# Reshaping a minibinder against a DUF306 protein

The target was a DUF306 domain-containing protein from Rhodospirillales, and the binder was a helical miniprotein of 91 residues.

Target sequence: MLTVKSTTLSSFAMASALLLAACNTTSKSEHPEMVSNWSAITGKNWQLSMVVDGNETLAPMSPVLASANFTADSKVVGSTGCNRYFGTYEENDGKLKLSPLGATQMMCVEDAMAIENAFNNAMEKVSDWQLAKDALVLSDTNGKPIMEFVPITP

Starting binder sequence: MTKEEFLKIVKSKKNKEEAAEFFKEFLEDENISFDDLEFVLRLIYLLFMSPKSYEMMLELGKKDKEFLRNWLLDQVEDSNVIEGIEDIINQ

The predicted pose of the binder on its target:
């Protein structure tokens, strides 16, 4: 008889499906979240090791020193390689946006001015950050790494 | 100390290292007034800043005097900054 088969199969299948669904939803999200913390970056002096400007990659060479310090209260200061600069930033979940930077406008030797130009152009494009080993890597909106900093040790 | 007294003292220094030390001592006073900080910022502005950069720092300093003080301390340790300020003052 069709009615007994349909009633029995429907009742057990619905109850079994509900119980299995409930069991499946409760127990298997045990992966620890890996979180890079911006607090690991703040309050430190970071020395520029590499900057990309267009198709050129530049590295500061002694005595040219470019740097960044991101304060816990959302300011950034340092050297462009030639001038001292300042600004503000917003950081949220790996996204980093800097304000337009203010700076002094001294003239420096050609190599320092080249680093400063590249530094300022790259800072305008910064969109993301990550910490890779002990290097702070800043990337543009396309995910291309454009600046790399290493910590200045005491 | 008055602005005139400050400038007279800077002009009396025998070299830029002594002038830099005086600027540092002036700025290290945690109770320094905003007016005194703005005075030092104006000296740097006259030599080395655009109007836009000056106004940006002034606005930040109005909200956070300690940030302005620390930024100025960093500037006046630069021998080129001190030499430029001395050149203006000695005119």
């Amino acid at each position: 008889m069709l009615t007994v088969k349909s009633t029995t199969l429907s009742s057990f299948a619905m109850a079994s499906a509900l119980l299995l669904a409930a069991c499946n939803t409760t127990s298997k999200s045990e992966h620890p979240e890996m979180v890079s913390n911006w607090s690991a970056i703040t309050g430190k002096n970071w020395q520029l090791s590499m900057v990309v400007d267009g198709n050129e990659t530049l590295a500061p060479m002694s005595p040219v020193l470019a740097s960044a310090n991101f304060t816990a209260d959302s300011k950034v200061v340092g050297s462009t390689g030639c001038n001292r600069y300042f600004g503000t930033y917003e950081e949220n979940d790996g996204k980093l946006k800097l304000s337009p930077l203010g700076a002094t406008q001294m003239m420096c030797v050609e190599d320092a001015m080249a680093i400063e130009n590249a530094f300022n152009n790259a800072m305008e494009k910064v969109s993301d950050w990550q910490l890779a080993k002990d290097a702070l890597v800043l990337s543009d909106t396309n995910g291309k790494p454009i600046m790399e900093f290493v910590p200045i040790t005491p | 100390m008055t602005k005139e007294e400050f400038l007279k003292i800077v002009k009396s220094k025998k070299n830029k290292e002594e002038a830099a030390e005086f600027f540092k001592e002036f700025l290290e006073d945690e109770n320094i007034s905003f007016d005194d900080l703005e005075f030092v910022l104006r000296l740097i502005y006259l030599l080395f800043m655009s109007p836009k950069s000056y106004e940006m720092m002034l606005e930040l300093g109005k909200k956070d005097k300690e940030f302005l003080r620390n930024w100025l301390l960093d500037q006046v340790e630069d021998s080129n900054v001190i030499e430029g300020i001395e050149d203006i003052i000695n005119q």

The site combined strands, carrying target residues Lys75, Val77 and Arg84 to Phe86, with a loop that included Pro100 to Met106. At the start, the binder's Met49, Met56, Met57, Leu60 and Trp71 gathered around target Phe86. Binder Phe48 and Ser53 lay along the loop, while binder Phe67 rested on target Lys75 and Val77.

All structures and binding changes described here were computed, not observed in an experiment. Each trial applied a set of swaps to the best design so far, called the reference.

## Trial 1

Glycine in place of the binder's Phe48, with lysine in place of Met56, appeared in the model to leave binding no better or worse. Gly48 gave up the ring's packing against target Thr104 and Met106 but kept a backbone hydrogen bond to Gln105, which needs no side chain. Lys56 stayed against target Phe86 and traded contact with Gly102 for a hydrogen bond to the Pro100 backbone. Gains and losses may have cancelled, and the starting design remained the reference.

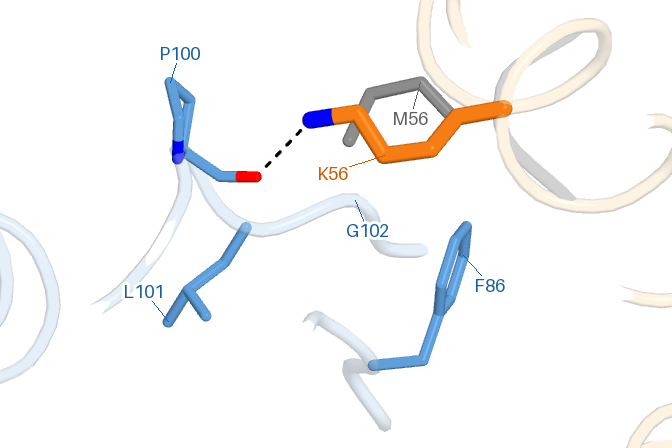
Lysine in place of Met56 near target Phe86 and Pro100, with the old side chain gray, the new one orange and target residues blue. Dashes in these pictures mark polar contacts in a single prediction; the text follows the consensus of the predictions, so the two can differ.

## Trial 2

With phenylalanine in place of Met56, valine in place of Leu60 and aspartate in place of Gln75, predicted binding strength was far lower than for the reference. Phe56 still reached target Phe86, but the shorter Val60 did not, and Asp75 lost the glutamine's contact with target Arg84. An opposite charge evidently did not guarantee a salt bridge.

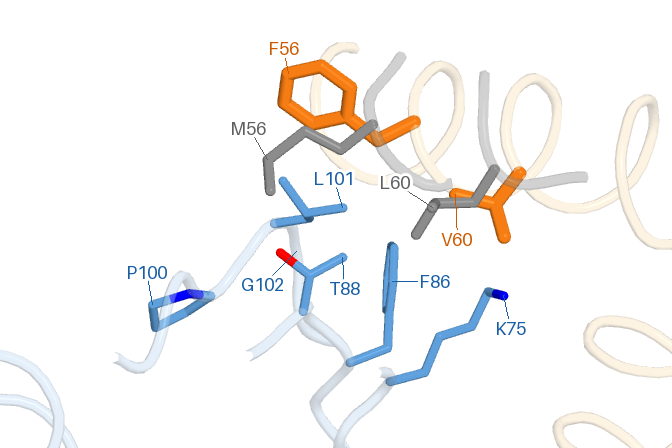
Phenylalanine in place of Met56 and valine in place of Leu60, near target Lys75, Phe86 and Leu101.

## Trial 3

A variant with leucine in place of Phe48, phenylalanine in place of Ser53 and asparagine in place of Met56 was expected to bind much more weakly than the reference. It could not be placed reliably on the target. Ser53 had sat against target Gly102 and hydrogen-bonded to the Ala103 backbone, so a bulky ring with no hydroxyl was one plausible cause.

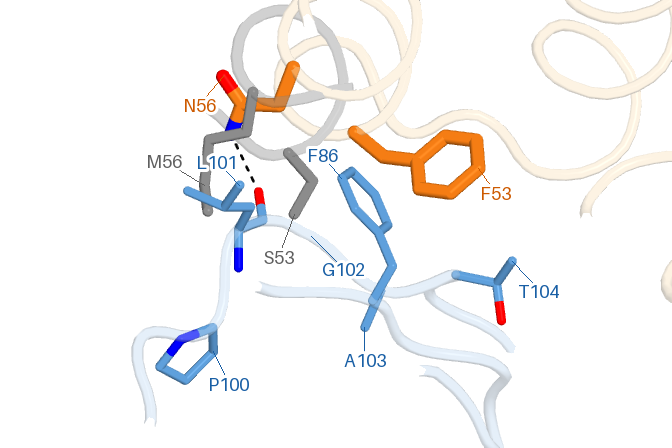
Phenylalanine in place of Ser53 and asparagine in place of Met56, near target Phe86, Gly102 and Ala103.

## Trial 4

Once glycine stood in place of Phe48, glutamine in place of Glu83 and leucine in place of Ile88, binding was expected to stay about level with the reference. Binder positions 83 and 88 had no lasting contact with the target before or after. Gly48 again held its backbone bond to target Gln105, suggesting that the ring was dispensable.

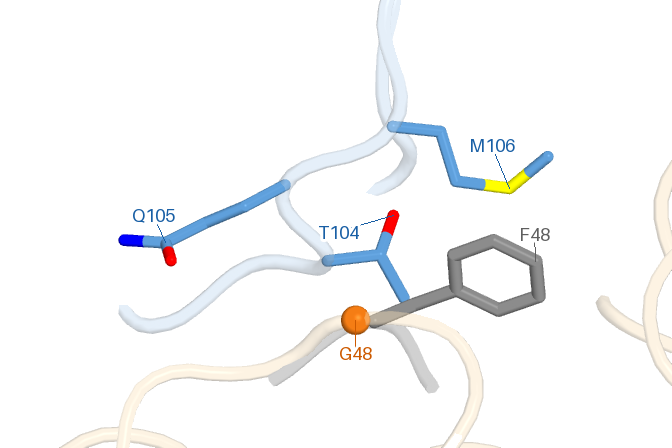
Glycine in place of Phe48, beside target Thr104, Gln105 and Met106.

## Trial 5

Isoleucine in place of Val10, tyrosine in place of Phe26 and glycine in place of Phe48 left modelled binding essentially unchanged. The first two swaps lay outside the interface. As in the earlier glycine variants, binder Trp71 gained a hydrogen bond to the backbone of target Tyr85, perhaps offsetting the lost ring.

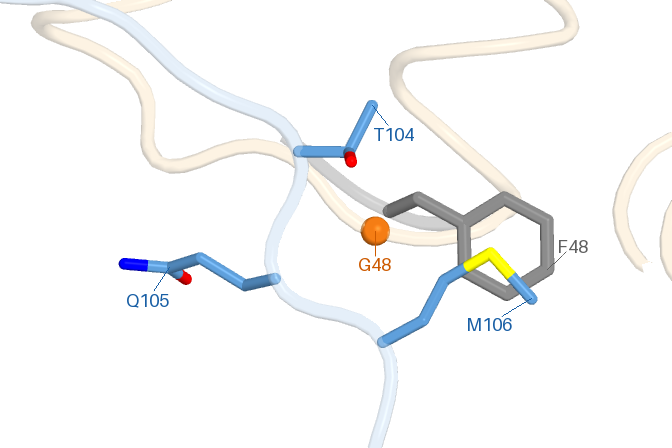
Target Thr104 to Met106, with glycine in place of the binder's Phe48.

## Trial 6

For glycine in place of Phe48 together with histidine in place of Trp71, computed binding strength fell far below that of the reference. His71 still met target Phe86, while Gly48 only grazed target Gln105. Since the glycine had been tolerated elsewhere, suspicion fell on the histidine, whose ring is smaller and more polar than tryptophan's.

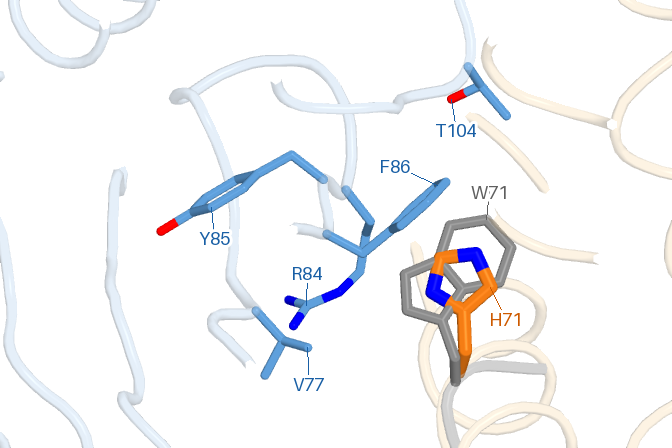
Histidine in place of Trp71, near target Val77, Arg84, Tyr85 and Phe86.

## Trial 7

With alanine in place of Ser50, valine in place of Met56 and valine in place of Phe67, one would have expected far weaker binding than for the reference. No dependable bound arrangement emerged. The short valines may have been unable to reach target Phe86 from position 56, or target Lys75 and Val77 from position 67.

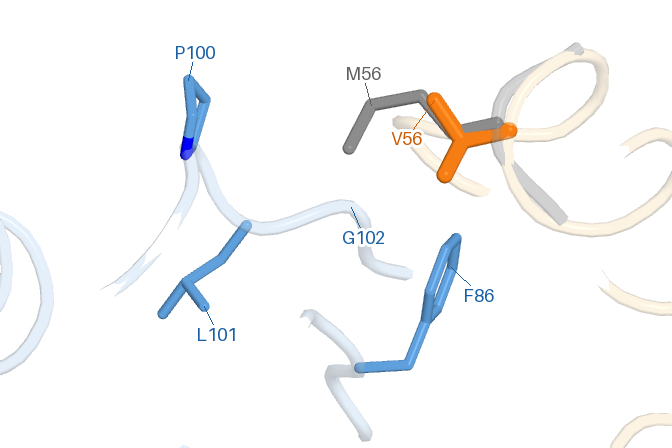
Valine in place of Met56, overlaid on the earlier design's pose near target Phe86 and Gly102.

## Trial 8

Asparagine in place of Ser50 and threonine in place of Ser53 were predicted to decrease binding sharply. Asn50 made fuller contact with target Gln105. Thr53 pressed against target Phe86, Gly102 and Ala103 but lost the hydrogen bond to the Ala103 backbone. Its extra methyl group may have turned the hydroxyl away, although the two swaps were not tested separately.

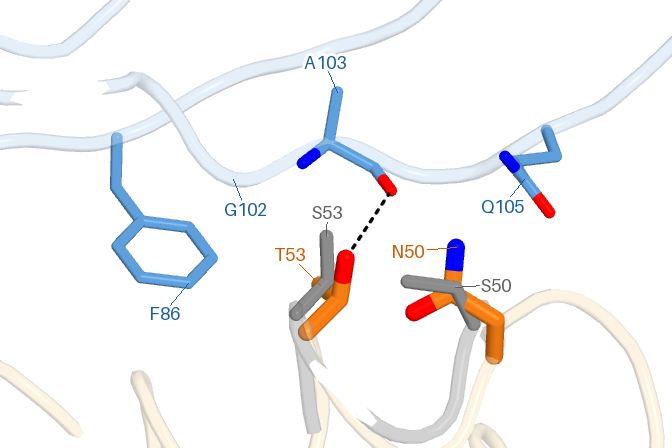
Threonine in place of Ser53 and asparagine in place of Ser50, near target Gly102, Ala103 and Gln105.

## Trial 9

In the model, tyrosine in place of Phe48 and arginine in place of Ser53 left the binder much worse at binding. Its position on the target was uncertain, so new contacts could not be read. Tyrosine adds only a hydroxyl, which made the long arginine, where serine had nestled against target Gly102, the likelier problem.

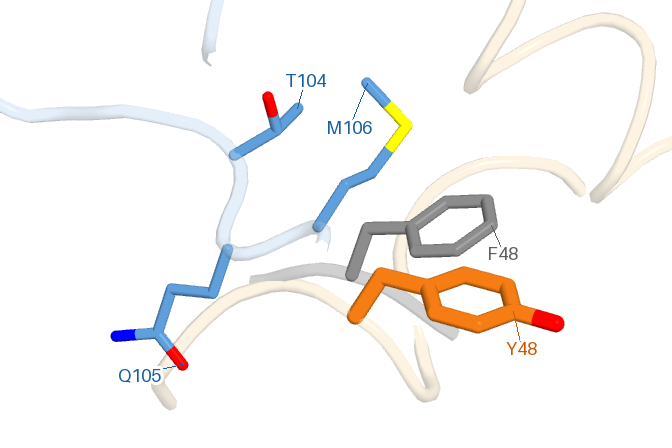
Tyrosine in place of Phe48, overlaid on the earlier design's pose beside target Thr104 to Met106.

## Trial 10

With alanine in place of Met56, valine in place of Met57 and lysine in place of Phe67, predicted binding was far weaker than for the reference. The model found no convincing complex. Both methionines had leaned on target Phe86, and the new lysine put a positive charge where a ring had touched target Lys75. Lost packing and repulsion could both have contributed.

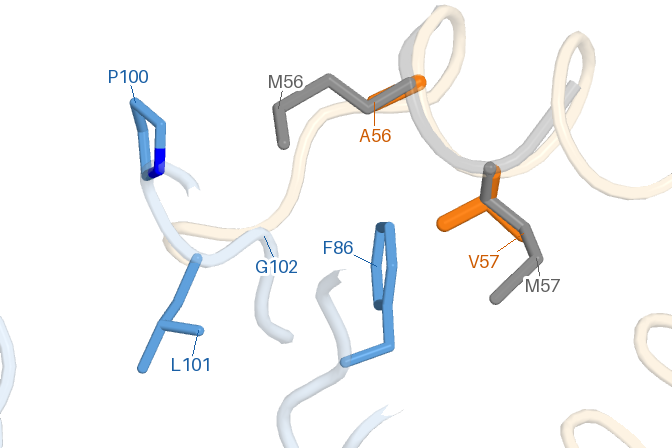
Alanine in place of Met56 and valine in place of Met57, overlaid on the earlier design's pose near target Phe86.

## Trial 11

The variant with leucine in place of Asp36 and aspartate in place of Ser53 was expected to bind about as tightly as the reference. Position 36 stayed out of the interface. Asp53 preserved both the contact with target Gly102 and the hydrogen bond to the Ala103 backbone, which probably explained why it was tolerated. Elsewhere, binder Trp71 gained its bond to target Tyr85, while binder Asp74 lost its salt bridge to target Arg84.

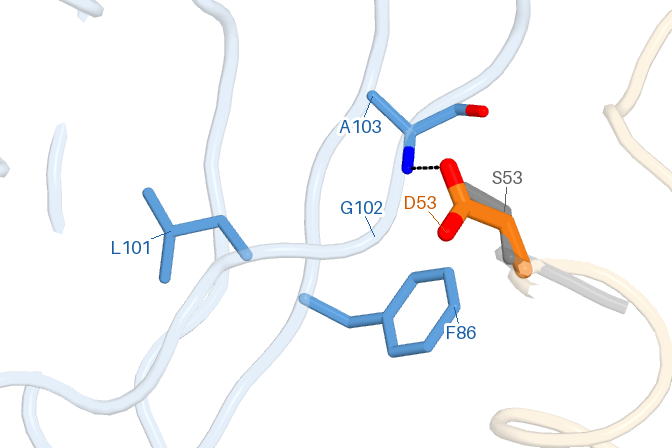
Aspartate in place of Ser53, near target Gly102 and Ala103.

## Trial 12

Given leucine in place of Val10, isoleucine in place of Met57 and leucine in place of Phe67, binding was expected to drop steeply. The variant had no trustworthy placement. Met57 had touched target Phe86, and Phe67 had covered target Lys75 and Val77. All the replacements were hydrophobic, so shape seemed to matter as well as oiliness.

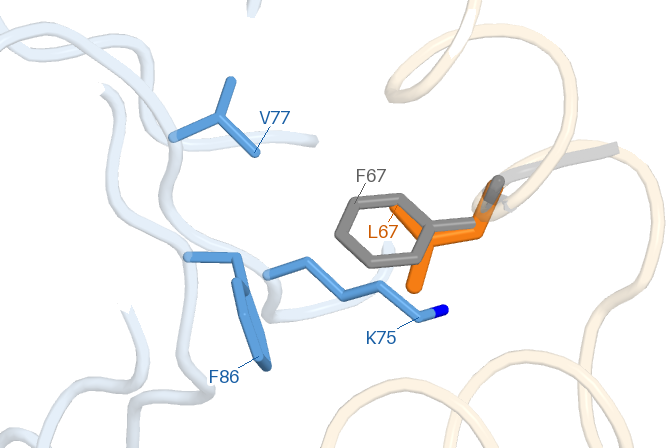
Leucine in place of Phe67, overlaid on the earlier design's pose near target Lys75, Val77 and Phe86.

## Trial 13

Tyrosine in place of Phe48, phenylalanine in place of Leu60 and threonine in place of Asp74 made little difference to modelled binding. Tyr48 reproduced the old ring's contacts. Phe60 stayed on target Phe86 while shifting from Lys75 to Gly87 and Thr88, and Thr74 rested against target Arg84 without a salt bridge. The starting design was still the reference.

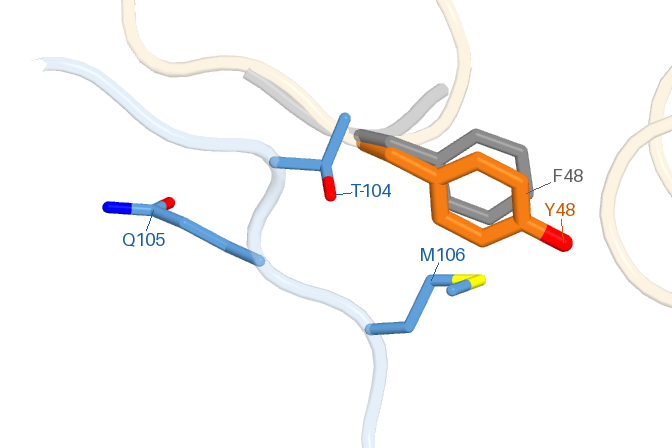
Tyrosine in place of Phe48, beside target Thr104, Gln105 and Met106.

## Trial 14

With serine in place of Phe39, proline in place of Lys65 and lysine in place of Asn70, predicted binding strength was higher than for the reference. None of these positions touched the target consistently before or after, so the contacts did not explain the gain. Proline can suit the beginning of a helix, where position 65 sat, but that remained a guess. All three swaps were carried into the new reference.

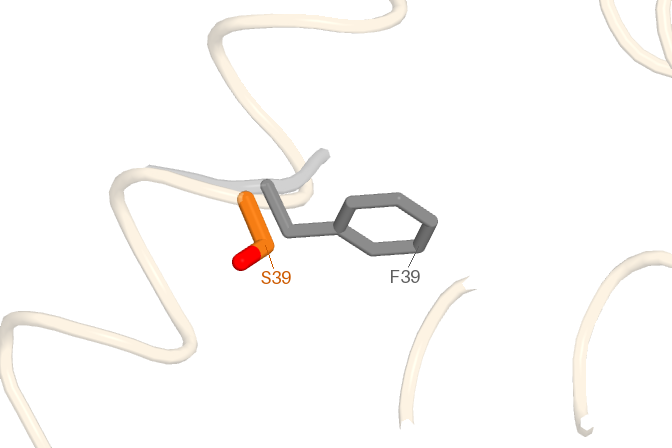
Serine in place of Phe39, with no target residue near enough to be drawn.

## Trial 15

A binder with alanine in place of Ser53, glutamine in place of Leu60 and serine in place of Asp74 was expected to hold the target far more weakly than the new reference. Ala53 had no hydroxyl to bond with target Ala103, and both Gln60 and the unchanged Met49 lost their packing against target Phe86. Ser74 replaced the salt bridge to target Arg84 with a hydrogen bond. Because that bridge had been expendable before, the other losses looked more important.

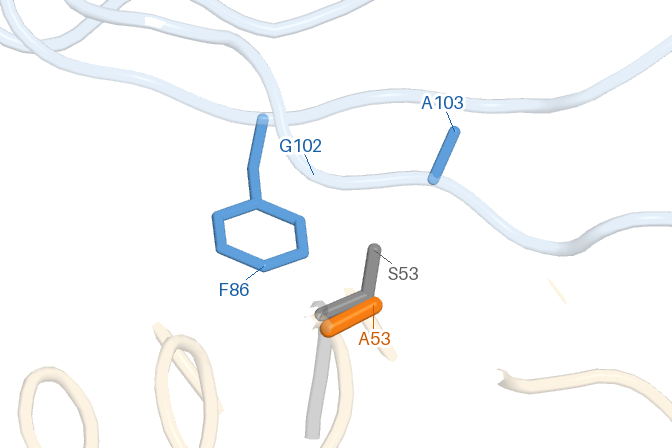
Alanine in place of Ser53, near target Phe86, Gly102 and Ala103.

## Trial 16

Once isoleucine stood in place of Leu47, glycine in place of Phe48 and serine in place of Gln75, binding was expected to increase relative to the reference. Ile47 picked up target Met106, which the Phe48 ring had covered, while Gly48 kept the backbone bond to target Gln105. Ser75 only brushed target Arg84, but binder Trp71 now lay against that arginine, and binder Asn80 hydrogen-bonded to the backbone of target Cys82.

Neighbours thus seemed to take over from the trimmed side chains, though no single swap could be credited. This variant became the reference.

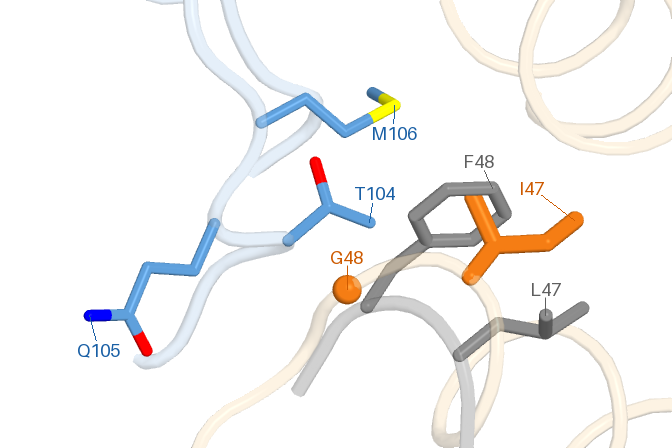
Glycine in place of Phe48 and isoleucine in place of Leu47, beside target Thr104 to Met106.

## Trial 17

In the model, asparagine in place of Met56, phenylalanine in place of Leu60 and methionine in place of Phe67 made binding far worse. Asn56 gained a hydrogen bond to the backbone of target Leu101, but Met67 no longer reached target Val77, and binder Met49 came away from target Phe86. Phe60 had been tolerated in trial 13, which pointed toward the other two swaps or the combination.

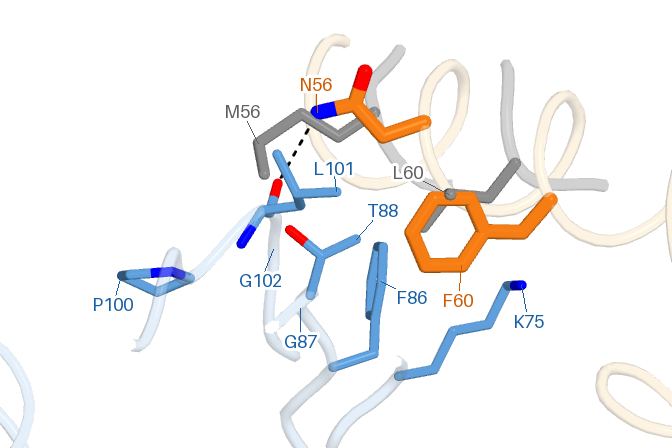
Phenylalanine in place of Leu60 and asparagine in place of Met56, near target Lys75, Phe86 and Leu101.

## Trial 18

For methionine in place of Phe23 and lysine in place of Met56, computed binding strength was higher than for the reference. Position 23 made no persistent contact in either form. Lys56 let go of target Gly102, stayed against Phe86 and hydrogen-bonded to the Pro100 backbone, a double role suited to a long carbon chain with an amino tip. The same lysine had been part of a level result in trial 1, so the gain may have depended on Met23 or on the swaps already adopted. Both new swaps were kept.

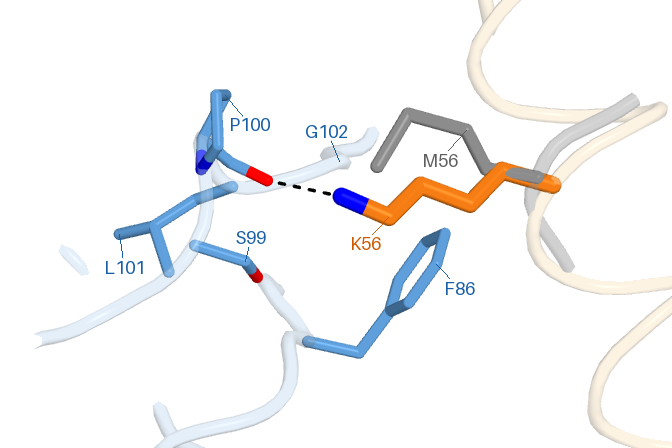
Lysine in place of Met56, near target Phe86, Pro100 and Gly102.

## What this target wants from a binder

The best design was the one from trial 18, predicted to bind far better than the start. It carried Met23, Ser39, Ile47, Gly48, Lys56, Pro65, Lys70 and Ser75, and its interface was modelled with confidence.

Final binder sequence: MTKEEFLKIVKSKKNKEEAAEFMKEFLEDENISFDDLESVLRLIYLIGMSPKSYEKMLELGKKDPEFLRKWLLDSVEDSNVIEGIEDIINQ

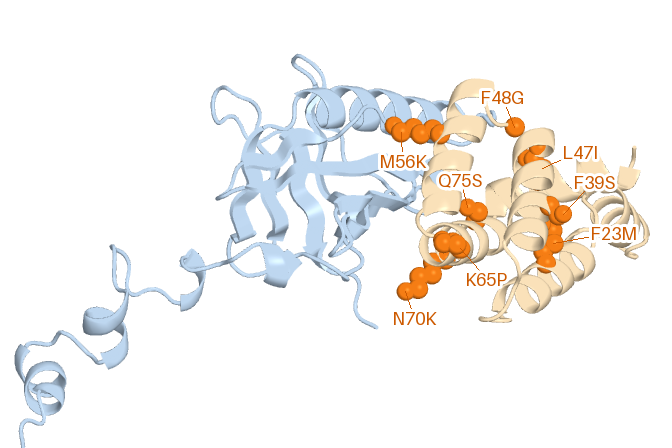
The whole final complex, with the target pale blue, the binder pale orange and side chains that differ from the start as orange spheres.

The predictions favored a hydrophobic collar around target Phe86, made by binder Met49, Met57, Leu60 and Trp71, with Phe67 covering target Lys75 and Val77 next door. Position 56 suited a long, unbranched side chain, either methionine or lysine. Along the target loop, they favored hydrogen bonds to backbone: from serine or aspartate at 53 to Ala103, from the main chain at 48 to Gln105, and from Lys56 to Pro100.

The edges were more forgiving. Position 48 needed no ring, and in the final design binder Ile47, Asn80 and Val81 covered target Met106. Binder Asp64 and Asp74 paired with target Lys75 and Arg84 respectively, although the latter bridge appeared optional.

The predictions argued against replacing Met57, Phe67 or Trp71, against short or aromatic residues at 56, and against anything at 53 that was bulky or gave up the hydrogen bond. Each such swap came with others, so these warnings rest on patterns across trials rather than on isolated tests.